User: The target is the redox-sensing transcriptional repressor Rex from Oscillospiraceae: MSKNSISNSVIRRLPRYYRFLGELENNGYVRISSRELSEKMGLTASQIRQDFNCFGEFGQQGYGYNVSDLRIEIGKILGLDKQTPMILLGAGNLGKAIATHIDFHNKGFDLIGAFDINPELIGKGLGELKIRGIDEIGTFCAENKPVAAILCVPMSAA

The starting design is a 63-residue minibinder: MKKEKEYVELVFKDEPQLFLMIDILEEFIKKSLKEEIKVGKLKAYLTKKGNYYVYYLKLYFFN

A model of the two together, with the target as the first chain:
């Protein structure tokens, strides 16, 4: 509902806002002005004020923005109030690097399945998962209902 | 040195979450440069196929 009142250009900037606000929280910021955020993000203060007006009335009269409150509201728009189930297709070098070096759970995504056609990879571990054969994907998705997929395709698949 | 192309395709039902994943992957790629990995041009295409948002990310390795 709320994301239908927010333009696509704002939606595309939301993950960057979310990430920087998280960094600010980690560094002890409670409030921040649009000018300060502009300097850190390389966006104009005007653009930041315009974007944040889409979320409601967060800015107050020279007090700036509450970092935690703003991050929570952006997180709701990004669907971070629950974990999003996703799958990985292609567990070659790039897929393995993505699956093992990114902490998806901490970022709002559960990587619930990984698949490949290469029999040398099937059955091997991939973080907490075991690589499944691609022939299992239909049954797996019907039962587990992922809503997102990352497909890693090697060069030879032209 | 061999030039290699790797393709990542993101298929997401929710557009905000697609852009969240794009940000996650781009930050991961930036951090990989600290490990002396050679990364070439990054080309990206966004489109819609039925009820899904699809993003194509092409990685070119060169030097």

Where does it sit on Rex?

Advisor: The binder's first strand pairs with the target through backbone hydrogen bonds, running along Rex from Val147 to Met155. Its first helix covers a largely hydrophobic surface that includes target Leu78, Ile98, Ile102 and Phe109, while binder Asp23 and Glu27 form salt bridges with target Arg19. All structures and effects here come from computation, with none measured by experiment. Each variant is built on the best design so far, called the parent.

User: What does Tyr7 to Glu do?

Advisor: The modelled interface improves, and this variant becomes the parent. Glu7, in the first strand, keeps the backbone hydrogen bond to target Val153 but gives up tyrosine's packing against target Val153 and Met155. Binder Gln17 also loses its hydrogen bond to target Leu78. These contacts don't explain the gain.

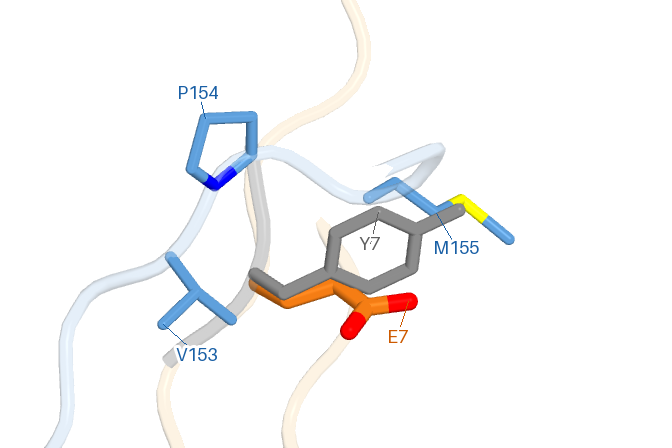
Tyr7 to Glu near target Val153 and Met155, with the old side chain gray, the new one orange and target residues blue. Only one of the repeated predictions is pictured each time, with dashes for its possible hydrogen bonds; only those that persist from model to model count as bonds in the text.

User: How about Glu15 to Asp with Phe28 to Asn?

Advisor: The modelled interface deteriorates sharply. Both sit in the first helix, where either acid at position 15 only grazes Rex. Phe28 lies against target Ala97, Ile98, His101 and Ile102, whereas the small, polar asparagine reaches only Ile102. Uncovering that patch is the likelier cause.

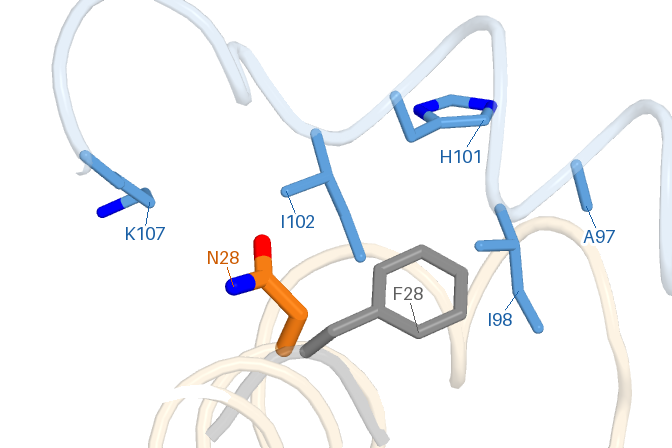
Phe28 to Asn beside target Ala97, Ile98, His101 and Ile102.

User: And Lys13 to Tyr?

Advisor: With this swap the modelled interface deteriorates. The loop residue still makes its backbone hydrogen bond to target Val147, but no longer rests against it. Perhaps the rigid ring cannot settle where lysine's flexible chain does.

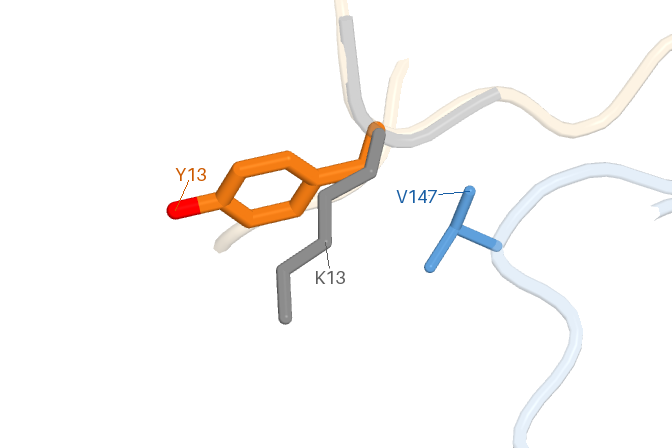
Lys13 to Tyr next to target Val147.

User: What happens with Val8 to Leu and Val11 to Ile?

Advisor: The modelled interface deteriorates severely, and the binder cannot be placed reliably. In the parent's first strand, Val11 pairs with the backbone of target Ala149, and Val8 lightly brushes target Ile98, Ile150 and their neighbors. Extra bulk might disturb the strand, but there are no dependable new contacts to check.

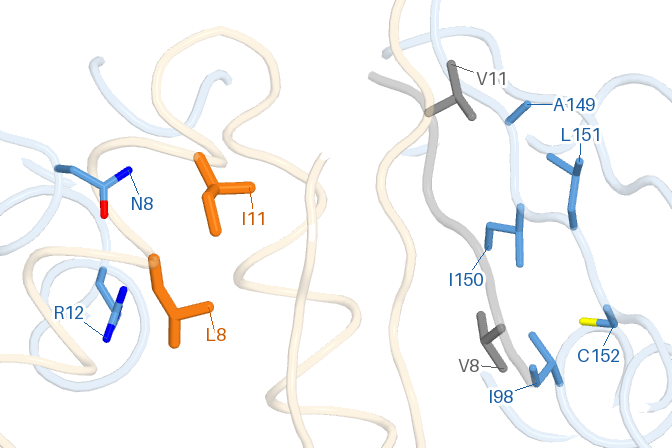
Val8 to Leu and Val11 to Ile, laid onto the parent's pose, near target Ile98 and Ala149 through Cys152.

User: What about Glu9 to Asp plus Glu27 to Val?

Advisor: The modelled interface is essentially unchanged, so the parent stays. The shorter Asp9 keeps the backbone bond to target Leu151 but loses its packing there. Val27 still touches target Arg19, without the salt bridge, and binder Val8 gains contact with target Leu94. That bridge seems dispensable, unless the changes offset each other.

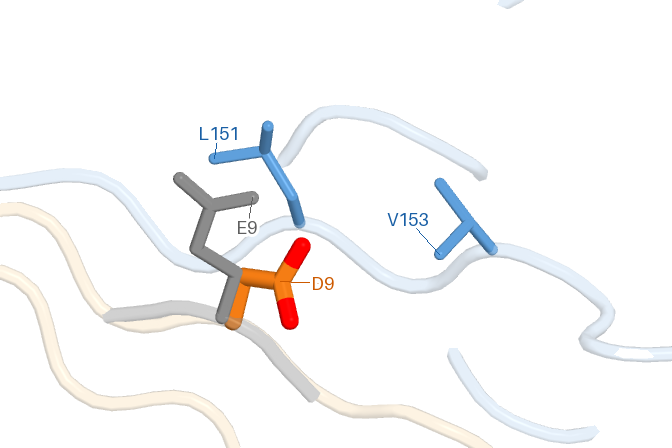
Glu9 to Asp alongside target Leu151 and Val153.

User: How does Phe12 to Met fare?

Advisor: It makes the modelled interface deteriorate greatly. At the end of the first strand, methionine reaches target Phe109 and Ala148 as phenylalanine does, but neighboring binder Lys13 loses its backbone bond to target Val147. The flat, rigid ring may brace this end of the pairing better than a flexible chain.

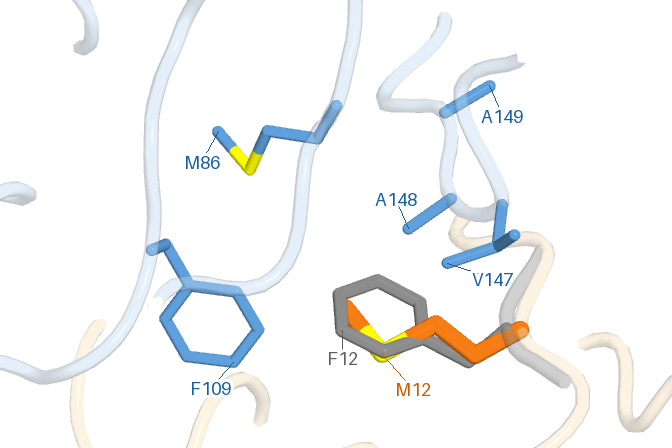
Phe12 to Met among target Phe109, Val147 and Ala148.

User: Suppose the swaps are Glu9 to Leu and Lys13 to Asn?

Advisor: The modelled interface holds about level, and neither is kept. Leu9 retains the backbone bond to target Leu151 without the packing. Asn13 both bonds to and rests against target Val147, as lysine does, which suggests that position needs no positive charge.

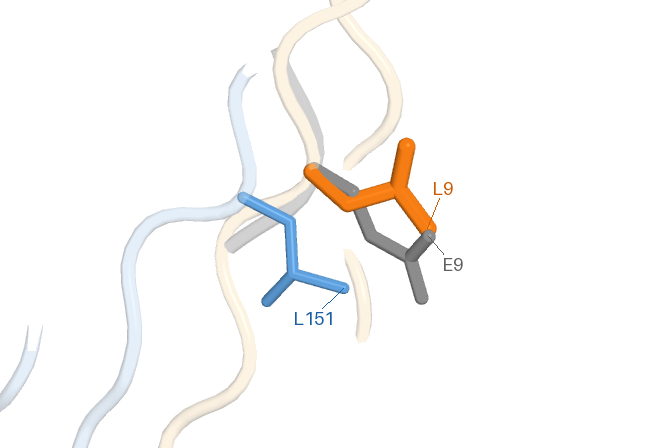
Glu9 to Leu beside target Leu151.

User: What comes of Glu6 to Tyr with Glu9 to Val?

Advisor: The modelled interface improves, and both enter the parent. Glu6 touches only target Leu94; tyrosine keeps that contact, hydrogen bonds to its backbone and spreads across target Cys152, Val153 and Pro154. Val9, a good strand former, preserves the bond and packing with target Leu151, and binder Gln17 regains its bond to target Leu78. The ring's broader reach may drive the gain, though neither swap is tested alone.

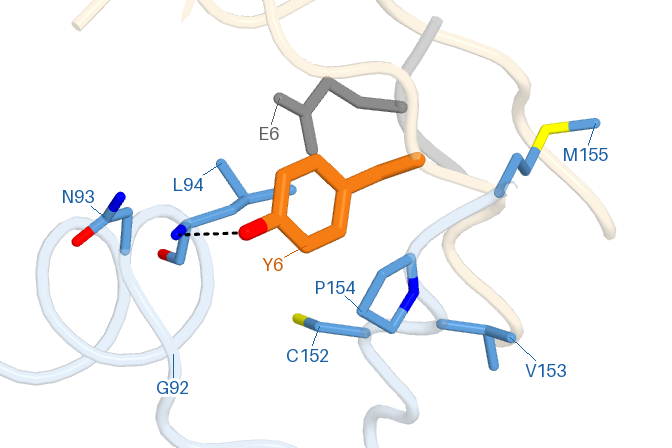
Glu6 to Tyr near target Leu94, Cys152, Val153 and Pro154.

User: And Val11 to Ile with Ile37 to Met?

Advisor: Here the modelled interface improves, giving a new parent. Ile11 keeps the backbone bond to target Ala149 and adds contact with target Leu151. In a binder loop, Met37 reaches target His101, where isoleucine has no lasting contact, and binder Val39 meets target Leu94. Either swap could be responsible. Since Ile11 fits here, Leu8 becomes the main suspect in the earlier pair.

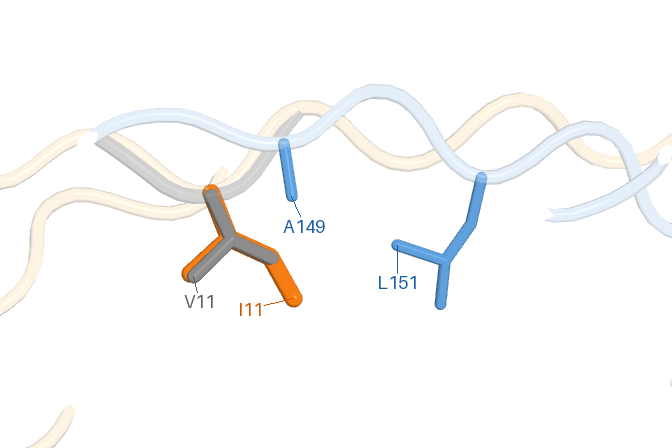
Val11 to Ile beside target Ala149 and Leu151.

User: What do Leu25 to Phe and Leu46 to Phe do?

Advisor: They leave the modelled interface much as it is, and the parent stands. On the helix, Phe25 adds target Ile150 to leucine's contact with target Ile98, while second-strand position 46 still only skims target Arg12. Binder Lys13 gains packing with target Val147, but binder Met21, Phe28 and Val39 lose target Ile150, Ala97 and Leu94, respectively. Gains and losses appear to cancel.

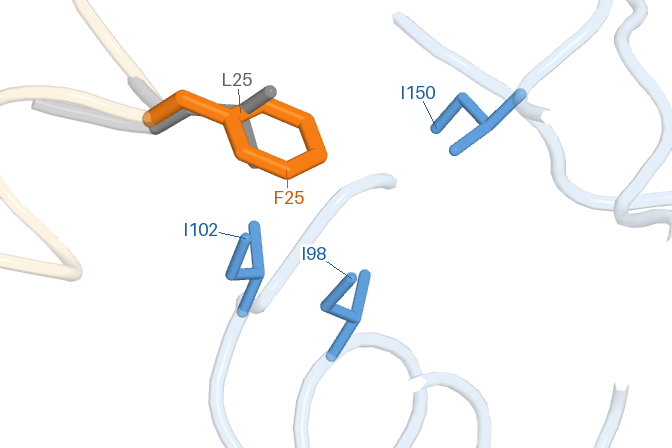
Leu25 to Phe among target Ile98, Ile102 and Ile150.

User: How about Ser32 to Tyr?

Advisor: The modelled interface deteriorates. Serine at this helix position has no consistent partner, and tyrosine reaches target His101. However, binder Glu4 loses a hydrogen bond to target Asn93, and binder Tyr6 leaves target Cys152 and Val153. The added ring may shift the binder at the strand's expense.

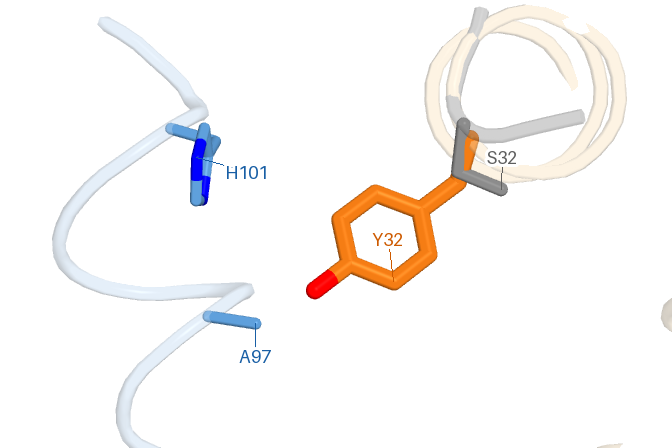
Ser32 to Tyr near target Ala97 and His101.

User: What follows from Leu10 to Ile and Met37 to Asn?

Advisor: Together they make the modelled interface deteriorate. Leu10 nestles against target Ile150, whereas isoleucine, branching nearer the backbone, merely grazes target Ala149. Asn37 gives up target His101. Binder Glu4 and Tyr6 also lose contacts, though binder Glu7 and Val8 gain some. Both swaps remove packing, so both may contribute.

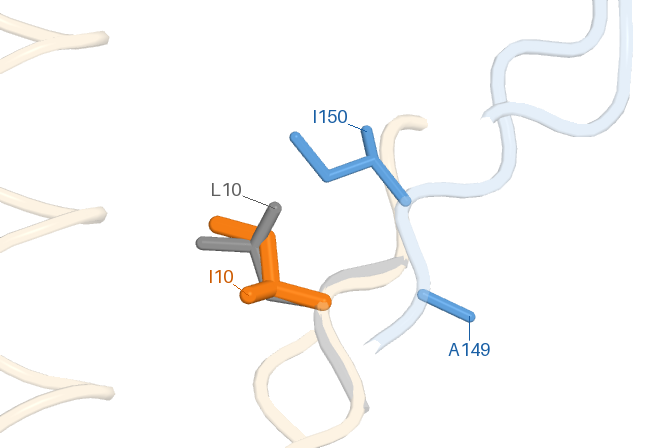
Leu10 to Ile next to target Ala149 and Ile150.

User: And Leu25 to Phe by itself?

Advisor: There is little change in the modelled interface, so Leu25 stays. The ring again keeps target Ile98 and adds target Ile150, while binder Val39 loses target Leu94. This spot seems to accept a larger hydrophobic residue without rewarding it.

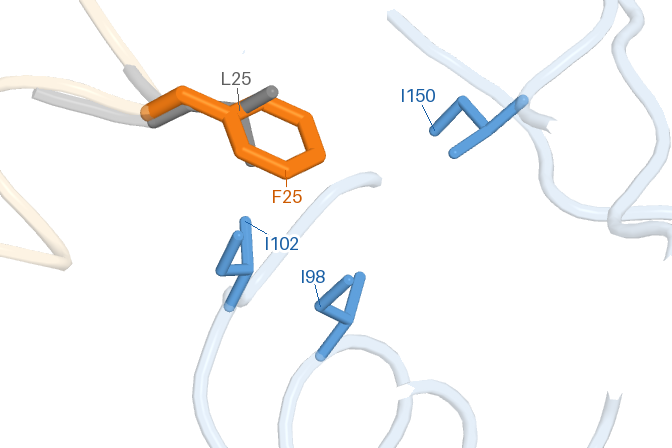
Leu25 to Phe facing target Ile98, Ile102 and Ile150.

User: What about Leu10 to Arg with Phe28 to Tyr?

Advisor: The modelled interface deteriorates drastically, with no trustworthy placement for the binder. Arginine brings a charge where leucine meets target Ile150, and tyrosine adds a hydroxyl to the ring covering target Ile98 and Ile102. Burying polar groups without partners is costly, so either could be to blame.

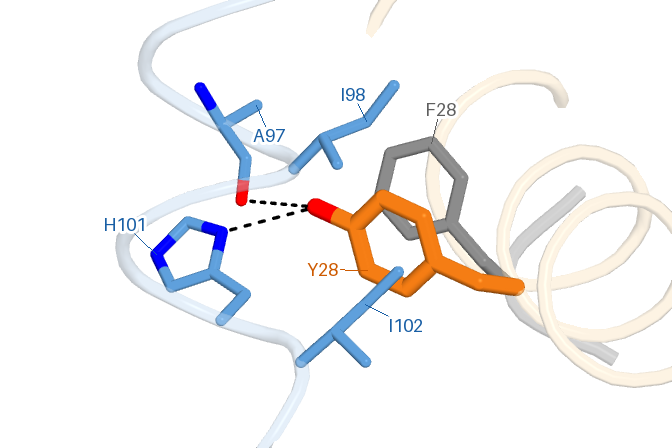
Phe28 to Tyr with target Ala97, Ile98, His101 and Ile102.

User: How do Glu4 to Ala and Val9 to Gly fare?

Advisor: The result is a large deterioration in the modelled interface. Ala4 cannot make glutamate's hydrogen bond to target Asn93. Gly9 keeps the backbone bond to target Leu151 but has no side chain to lay against it, and its flexibility may loosen the strand. Binder Tyr6 and Met37 lose packing too, despite gains at binder Glu7 and Lys13.

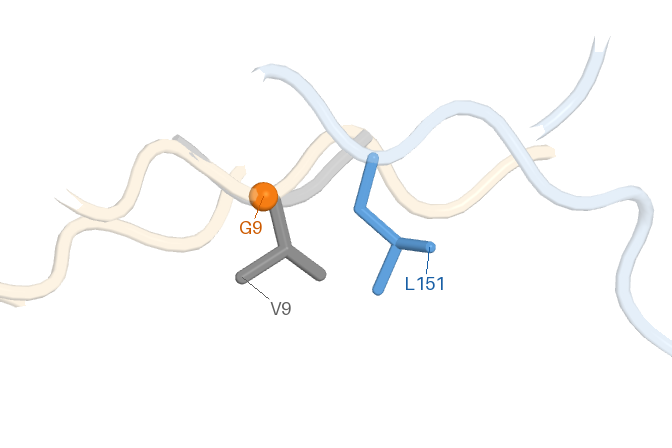
Val9 to Gly beside target Leu151.

User: What happens with Phe12 to Met and Asp23 to Glu?

Advisor: The modelled interface deteriorates. Met12 still meets target Phe109 and Ala148, and Glu23 preserves the contact with target Pro15 and the bridge to target Arg19. The losses lie elsewhere: binder Met37, Val39 and Phe61 leave target His101, Leu94 and Ala97, respectively. Met12 is suspect, given its earlier effect alone.

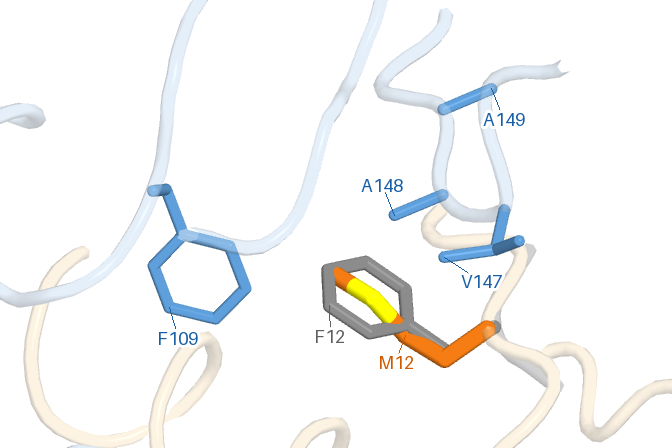
Phe12 to Met near target Phe109 and Ala148.

User: And Asp14 to Ser with Leu25 to Phe?

Advisor: The modelled interface comes out about even, and the parent is retained. Ser14 drops the loop's salt bridge to target Lys3, which therefore looks nonessential. Phe25 again adds target Ile150, and binder Glu7 picks up target Met155, while binder Met21, Phe28 and Val39 lose some packing.

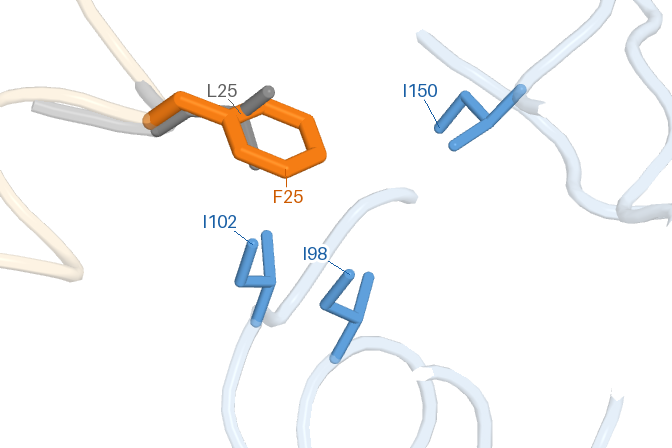
Leu25 to Phe alongside target Ile98, Ile102 and Ile150.

User: What does Ile24 to Asp do?

Advisor: The modelled interface deteriorates steeply. From the helix, Ile24 fits against target Ile102, Lys107 and Phe109. Aspartate forms a salt bridge with that lysine but abandons the hydrophobic partners, and binder Glu4, Tyr6 and Gln17 lose contacts as well. The bridge apparently cannot repay the lost packing and the cost of a charge in oily surroundings.

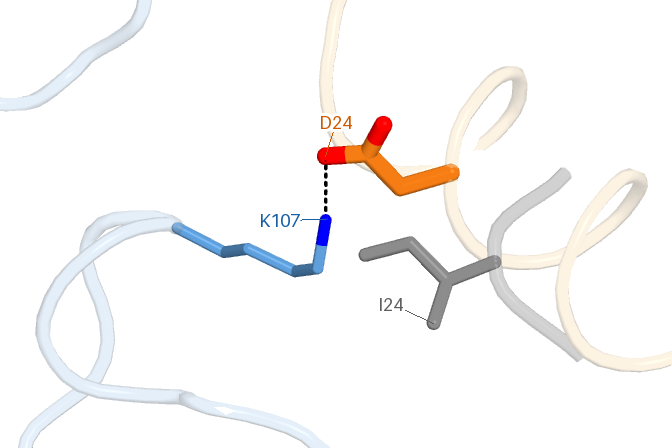
Ile24 to Asp beside target Lys107, with the old binder laid onto the new pose.

User: How about Glu4 to Tyr with Leu10 to Ile?

Advisor: With this pair the modelled interface deteriorates. Tyr4 trades the hydrogen bond to target Asn93 for a glancing touch on target Ser156, and Ile10 again loses target Ile150. Binder Val9 and Ile11 stop packing against target Leu151, and binder Tyr6 leaves target Cys152. The strand seems to fit less closely, though the swaps' shares can't be separated.

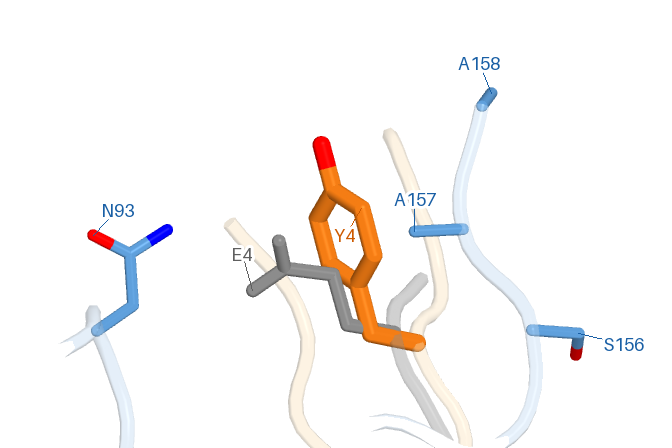
Glu4 to Tyr near target Asn93 and Ser156.

User: Which design comes out best overall?

Advisor: It carries Glu6 to Tyr, Tyr7 to Glu, Glu9 to Val, Val11 to Ile and Ile37 to Met, and its sequence is: MKKEKYEVVLIFKDEPQLFLMIDILEEFIKKSLKEEMKVGKLKAYLTKKGNYYVYYLKLYFFN

Its modelled interface is greatly improved over the start and is predicted with confidence.

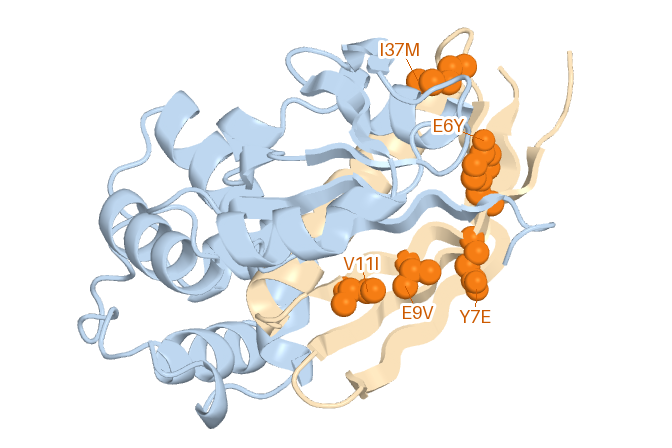
The whole final complex, with the target pale blue, the binder pale orange and side chains that differ from the start as orange spheres.

User: So what does Rex want from a binder?

Advisor: The predictions favor a strand paired along target Val147 to Met155, beside a helix covering the hydrophobic surface. On the binder's strand, they favor a hydrogen-bonding Glu4, a broad aromatic Tyr6, glutamate over tyrosine at 7, and branched Val9 and Ile11. Leu10 suits target Ile150, and the Phe12 ring suits target Phe109. Several of these preferences rest on paired swaps.

On the binder's helix, they favor hydrophobic Ile24 and Phe28 around target Ile102, with loop residue Met37 reaching target His101. Binder Pro16, Gln17, Leu20 and Met21 also carry the interface, but no variant probes them. Position 25 accepts leucine or phenylalanine, and the salt bridges from binder Asp14 and Glu27 look optional.

The predictions argue against polar or charged replacements at binder positions 10, 24 and 28, and against methionine at 12 and tyrosine at 13 or 32. Leucine at 8, glycine at 9 and isoleucine at 10 are probably best avoided too. A new contact appears worthwhile only when the strand pairing and hydrophobic packing survive it.